Designing a minibinder against a bacterial SnoaL-like domain-containing protein

The target is a bacterial SnoaL-like domain-containing protein: MTETTTSQTDHPALIASRASQSAASGKRKEEWLNLFAEDGWVEDPVGPSGFDPEGKGHHGREAISKFYDMTIANTDSLEFIIDDQLQCGQEVVNIGRIRTVMAGAQIDAEGVFVYRVNDEGKLQSLRAFWEVERAMKTLVKL

The starting binder is: MNEFLERFAALLAEHAGEPDFAEKLRELIAAVRGDPRLRWGPEPGDDPFEYVADPEVYFIANQILSEVRDDPELKAEFSALLQEQLDRAQAQ

Predicted complex (target, then binder):
């Protein structure tokens, strides 16, 4: 068991995705930001939304930092529930949901979450495909 | 968008990032609590589930919480207001 672990490494995209989930759920903002390439970006949700009216994404660490403050920082907890996972090229695709608790309520953002790394193993992009109206229909008061 | 959501959206449009945001938010929270006709939730007779599913609630609430993230007391007050509005919606 231990010898197989030391002789093989997970793909950099898988490593980065797990680090992102860990830092976000642990509210470790600087650690999370440092996972991104300087020219990296976040789309969450992908497309035009209340956080990104033109749907162009949050590009660069300053914009990603504001995204963190507007979203992750507001949650009481984040749980990443991965039902299936695909690793292809420089990307990892998680199929499942992000369960958030905020202001005494829980919502599940069910969707597809894609992490892409550059050649240095930094997150080039984090793209979250989910529908806000659909997620809000899962709302339960805790 | 109901009057409650419109007032919070206007607060963000006019005061987000300004030094007076916390004061204006406190005033609005007090106004909502002092006037039971102002509600975040559905109008009487509406389907409460459909109203709670409104994406605008999600975006507006997150933007307000972000504006007051360094003020735990005010964050807690706004969160309590949201919970009160959810309770009123579900009681219908």
């Amino acid at each position: 068991m231990t010898e197989t672990t030391t002789s093989q490494t997970d793909h950099p995209a898988l490593i980065a995705s797990r680090a992102s989930q860990s830092a976000a759920s642990g509210k470790r903002k600087e650690e999370w930001l440092n996972l991104f390439a300087e020219d990296g970006w976040v789309e969450d949700p992908v497309g035009p939304s209340g956080f990104d009216p033109e749907g162009k994404g949050h590009h660069g660490r300053e914009a990603i930092s504001k995204f963190y403050d507007m979203t992750i920082a507001n949650t009481d907890s984040l749980e990443f529930i991965i039902d299936d996972q695909l690793q292809c090229g420089q990307e990892v695709v998680n199929i499942g949901r992000i369960r958030t608790v905020m202001a005494g309520a829980q919502i599940d953002a069910e969707g597809v979450f894609v992490y892409r790394v550059n050649d240095e193993g930094k997150l080039q992009s984090l793209r979250a495909f989910w529908e806000v109206e659909r997620a809000m229909k899962t709302l339960v008061k805790l | 968008m109901n009057e409650f959501l419109e007032r919070f959206a206007a607060l963000l449009a006019e005061h987000a990032g300004e030094p007076d945001f916390a004061e204006k938010l406190r005033e609005l929270i007090a106004a909502v609590r002092g006037d039971p006709r102002l509600r975040w939730g559905p109008e009487p007779g509406d389907d409460p589930f459909e109203y709670v599913a409104d994406p605008e609630v999600y975006f507006i609430a997150n933007q307000i919480l972000s504006e007051v993230r360094d003020d735990p007391e005010l964050k807690a007050e706004f969160s309590a207001l949201l919970q009160e509005q959810l309770d009123r919606a579900q009681a219908q």

All structures and outcomes here are predictions, and none has been checked by experiment.

What does Tyr58→His + Phe59→Leu + Arg69→Ser + Lys75→Tyr do to the starting binder? It comes out far behind in the prediction, with no reliable placement on the target. Originally, Tyr58 in binder helix 4 lies against target Phe51, Ile107, Trp130, Val132 and Met136, while neighboring Phe59 covers target Ser49, Gly50, Phe51 and Val132. The smaller replacements probably fill this largely hydrophobic surface poorly.

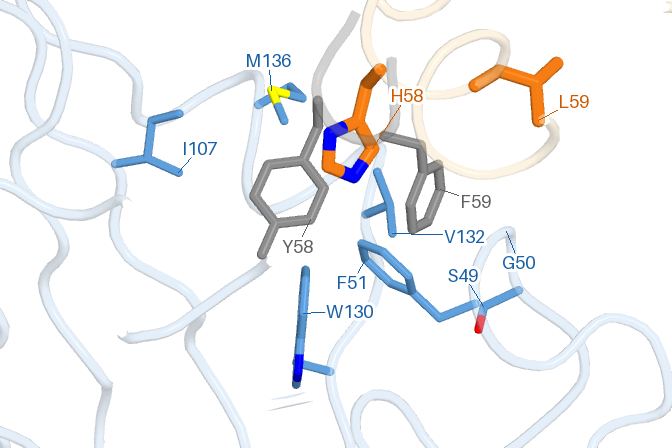
Tyr58→His + Phe59→Leu near target Phe51 and Trp130, with old side chains gray, new ones orange and target residues blue. These views use one predicted model apiece and draw its polar contacts as dashes; only those that persist from model to model count as bonds in the text.

How does Phe49→Leu + Tyr58→Ala + Ser79→Lys + Asp87→Tyr fare? It ranks far lower, and the model cannot settle on a complex. Alanine removes the ring at 58, while tyrosine at 87, in helix 5, cannot keep aspartate's salt bridge to target Lys141. Either loss could matter.

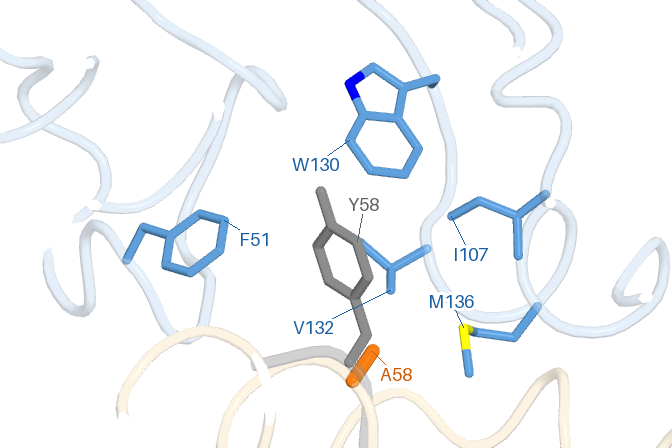
Tyr58→Ala overlaid on the earlier pose, beside target Phe51 and Trp130.

What about Tyr58→Ala + Leu65→Lys + Gln83→Met? A much weaker binder is expected, again without a dependable pose. Besides losing the ring, it puts a charge where Leu65 met target Asn74 and Met102, and gives up Gln83's hydrogen bond to the backbone of target Ala103.

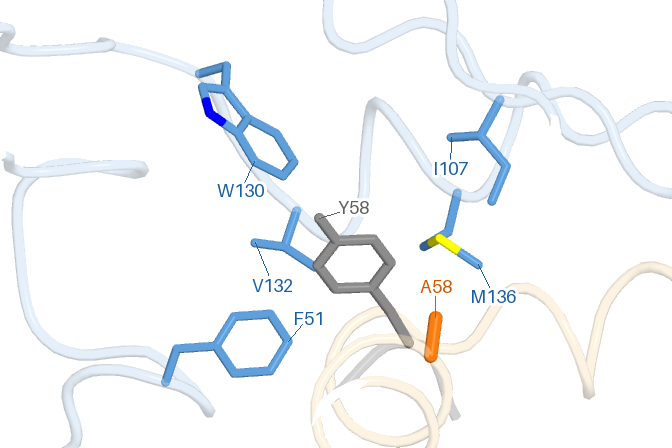
Tyr58→Ala among target Phe51, Ile107 and Met136.

Where does Phe49→Arg + Ser66→Gly + Arg69→Gln land? It ranks about the same and is not kept. Binder positions 49 and 66 make little or no contact, before or after. In the loop, Gln69 still rests on target Asp69 without arginine's salt bridge, suggesting that this charge pair is dispensable.

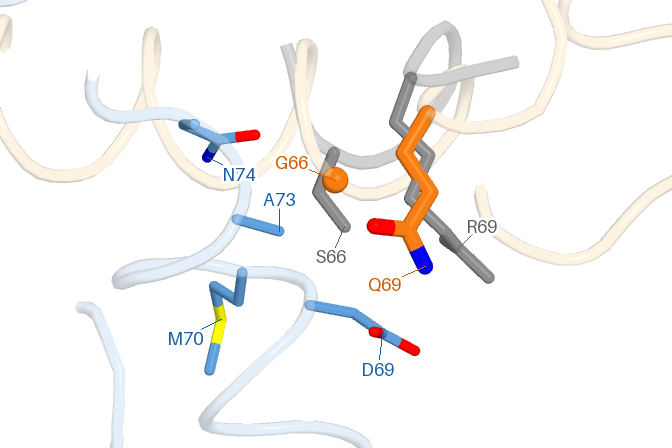
Ser66→Gly + Arg69→Gln near target Asp69, Met70 and Asn74.

What follows from Ala53→Ser + Tyr58→Asp + Ser66→Ala? By the model, binding becomes far less likely, and no clear pose emerges. Aspartate would bury a charge in the hydrophobic patch, probably at a high cost. Serine also adds polarity where Ala53, in helix 3, touched target Met136 and Lys137.

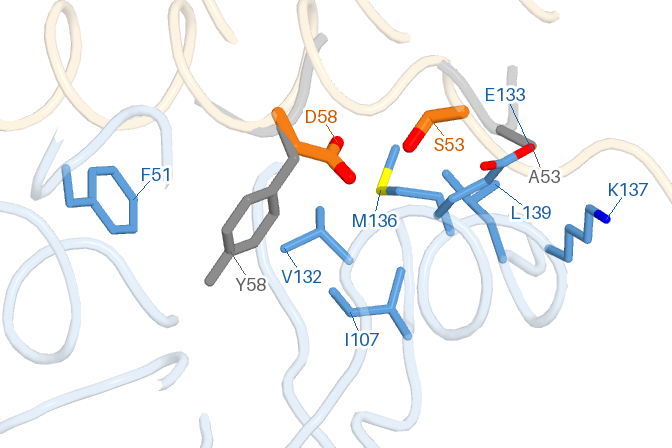
Tyr58→Asp + Ala53→Ser on the earlier pose, near target Phe51, Met136 and Lys137.

How does Ala53→Met + Leu65→Met + Ser66→Asp compare? It falls far behind in the prediction. Met53 may be too bulky for alanine's place, and binder Asp66 may repel nearby target Asp69, but there is no trustworthy complex to confirm either idea.

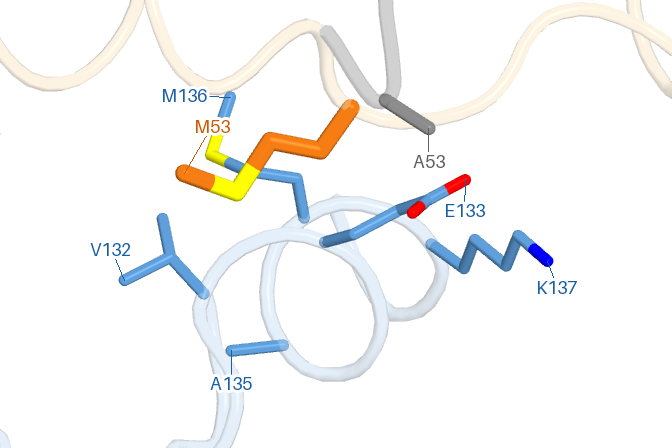
Ala53→Met on the earlier pose, beside target Met136 and Lys137.

What happens with Ala53→Asp + Phe59→Ile + Gln63→Trp? These mutations are predicted to weaken binding greatly, leaving the placement uncertain. Isoleucine lacks the flat ring that lay on the target's Ser49–Phe51 loop, aspartate brings charge near target Met136, and tryptophan may crowd target Met70.

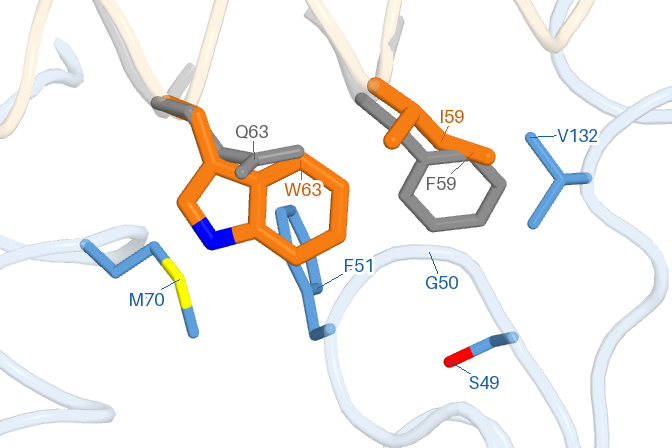
Phe59→Ile + Gln63→Trp on the earlier pose, near target Phe51 and Met70.

And Tyr58→Leu + Gln63→Phe + Leu65→Ala? This trial ranks much lower, with no convincing pose. Leucine keeps position 58 hydrophobic, so shape may matter too, although the added bulk at 63 and the shortened side chain at 65 could also be responsible.

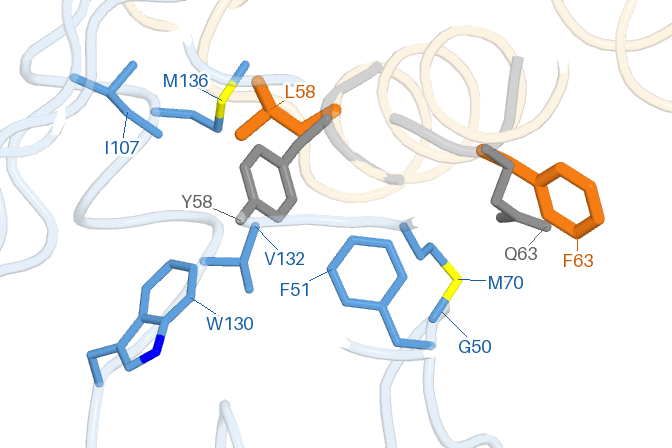
Tyr58→Leu + Gln63→Phe on the earlier pose, near target Phe51, Met70 and Trp130.

What does Gly41→Gln + Val57→Met + Gln90→Leu do? It comes out ahead in the prediction and replaces the start as the best design so far. Leu90, in helix 5, rests against target Lys141, which glutamine only grazed; lysine's long carbon chain plausibly suits a nonpolar neighbor. Gln41 and Met57 make no lasting contact, but binder Phe49 and Leu82 now reach target Leu139 and Ala103, respectively.

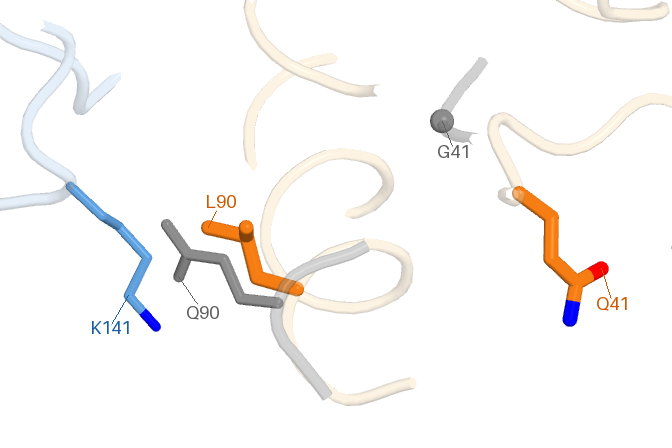
Gln90→Leu + Gly41→Gln, shown with target Lys141.

How does Val52→Pro + Leu82→Met + Asp87→Ala + Leu90→Ile fare? The model makes it far less likely to bind. Helix 5 loses the Asp87 salt bridge and Leu90 contact with target Lys141, along with Leu82's contact with target Ala103. Proline may also disturb helix 3, where Phe49 leaves target Lys137 and Leu139.

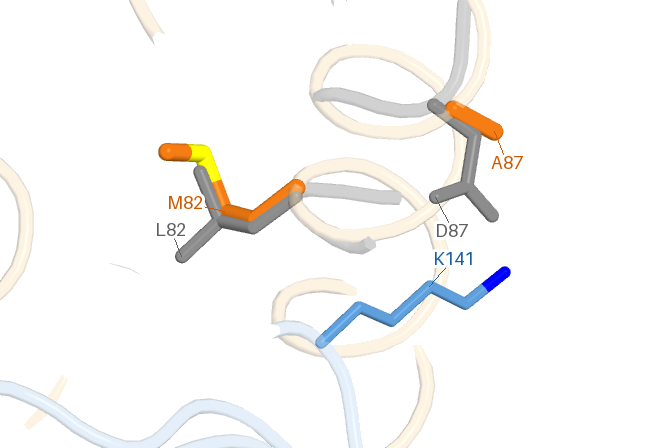
Asp87→Ala + Leu82→Met with target Lys141, the old binder overlaid on the new pose.

Where does Phe59→His + Leu65→Tyr + Leu86→His land? It ranks far lower. His59 keeps target Gly50 and Phe51 but loses Ser49 and Val132, suggesting that a smaller, polar ring covers this surface less well. Tyr65 retains leucine's partners, while position 86 moves from target Lys141 to Leu139.

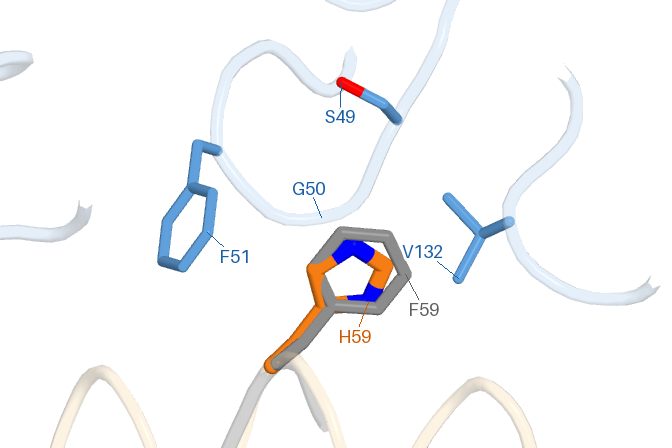
Phe59→His beside target Ser49, Gly50, Phe51 and Val132.

What about Tyr58→Met + Gln63→Thr + Leu65→Tyr? It is expected to be a far weaker binder. The pose shifts, and Met58 meets target Val132 instead of Phe51, Trp130 and Met136. Although Thr63 and Tyr65 both touch the target, a flexible chain at 58 seems a poor substitute for the ring.

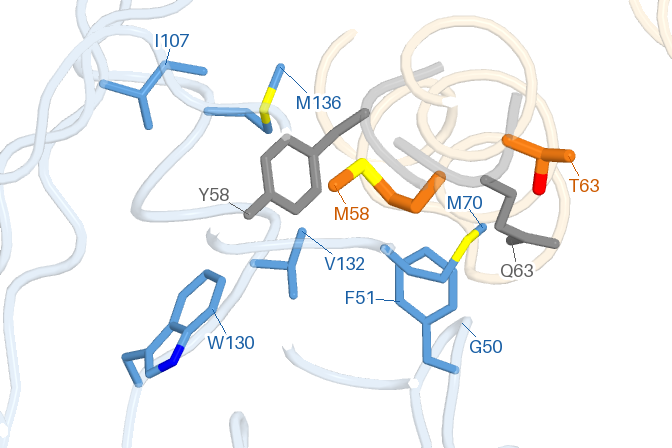
Tyr58→Met + Gln63→Thr near target Phe51, Met70 and Val132.

What happens with Leu65→Met + Arg69→Gln + Gln83→Ser? The set is predicted to strengthen binding and is carried forward. Binder Gln69 trades the salt bridge for hydrogen bonds to target Asn74 and the backbone of target Asp69. Ser83 hydrogen-bonds to target Lys141, whereas glutamine lay on target Ala103 and Gly104. Met65 keeps leucine's partners, and binder Lys75 gains hydrogen bonds to target Ala73 and Asn74. These polar links may together explain the gain.

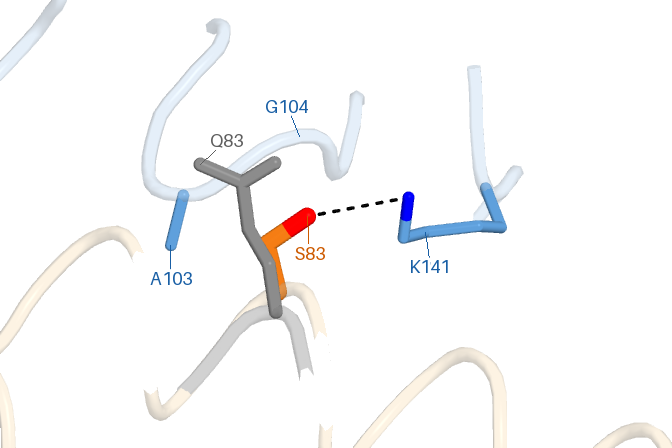
Gln83→Ser near target Ala103, Gly104 and Lys141.

How does Phe49→Tyr + Tyr58→Asn + Ala61→Leu + Gln63→Met compare? It ranks far lower and cannot be placed reliably. Small, polar asparagine probably fails to cover the hydrophobic patch, and methionine cannot reproduce Gln63's hydrogen bond to the backbone of target Gly50.

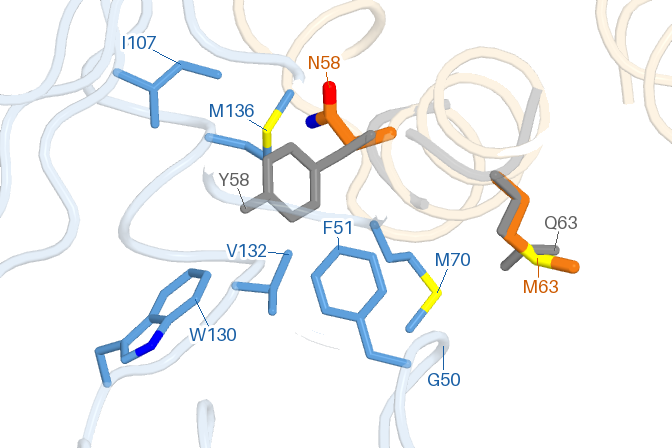
Tyr58→Asn + Gln63→Met on the earlier pose, near target Gly50, Phe51 and Trp130.

And Tyr58→Phe + Asn62→Gly + Gln63→Arg + Leu86→Met? This is expected to be a stronger binder and becomes the best design so far. Phe58 keeps target Phe51, Trp130 and Met136 and adds Ile107, so tyrosine's hydroxyl appears unnecessary. The longer Met86 reaches target Ala103 and Ala105 as well as Lys141. Gly62 and Arg63 only brush the surface, giving up hydrogen bonds to target Asn74 and Gly50, but the added packing may outweigh that.

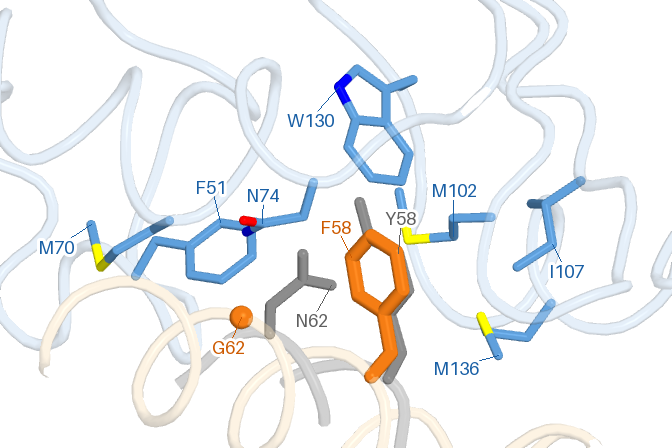
Tyr58→Phe + Asn62→Gly near target Phe51, Asn74 and Ile107.

What follows from Met57→Ile + Gln69→Arg + Ser83→Gln? It comes out behind in the prediction. Binder Arg69 regains its salt bridge, but the hydrogen bonds from positions 69 and 83 disappear, and Ile57 merely skims target Met136. This supports glutamine at 69 and serine at 83 without isolating either.

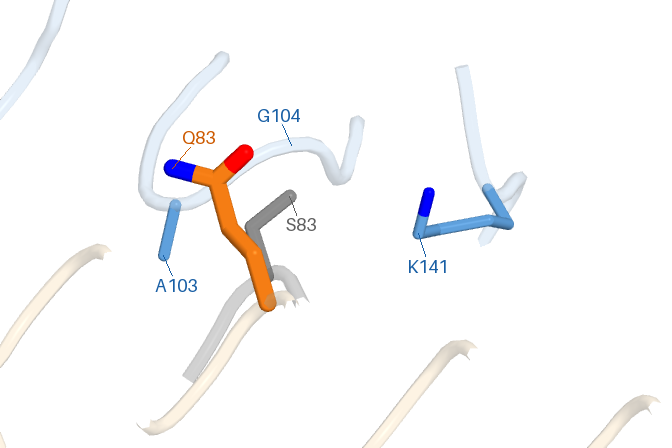
Ser83→Gln near target Ala103, Gly104 and Lys141.

The best design overall ranks far higher than the start and has a confidently predicted interface. It carries Gly41→Gln + Val57→Met + Tyr58→Phe + Asn62→Gly + Gln63→Arg + Leu65→Met + Arg69→Gln + Gln83→Ser + Leu86→Met + Gln90→Leu.

Its sequence is: MNEFLERFAALLAEHAGEPDFAEKLRELIAAVRGDPRLRWQPEPGDDPFEYVADPEMFFIAGRIMSEVQDDPELKAEFSALLSEQMDRALAQ

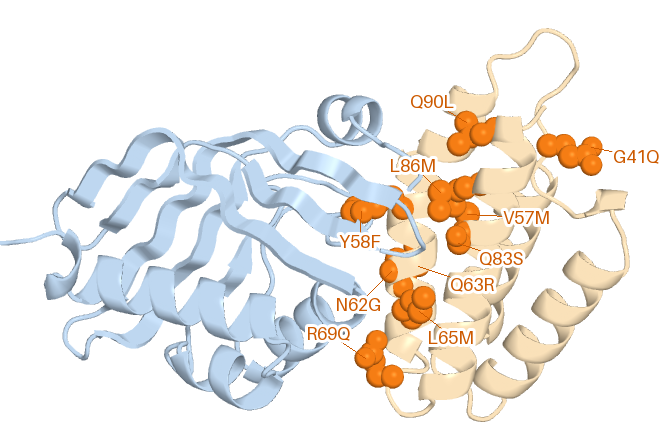
The final complex, with the target pale blue, the binder pale orange and mutated side chains as orange spheres.

For this target, the predictions favor six-membered aromatic rings at binder positions 58 and 59, covering the hydrophobic surface around target Phe51. Phenylalanine or tyrosine suits 58, and phenylalanine suits 59. Every other residue tried there ranks far lower, though always alongside other mutations. Nearby, the favored designs keep a small alanine at 53 against target Met136, and Phe49 against target Leu139.

Around that core, the predictions favor hydrogen bonding from binder Gln69 and Lys75 to target Asn74. In helix 5, they favor surrounding target Lys141 with acidic Asp87, small polar Ser83 and nonpolar Met86 and Leu90, while Leu82 rests on target Ala103. They argue against removing either central ring, adding bulk or polarity at 53, or stripping away the partners of target Lys141.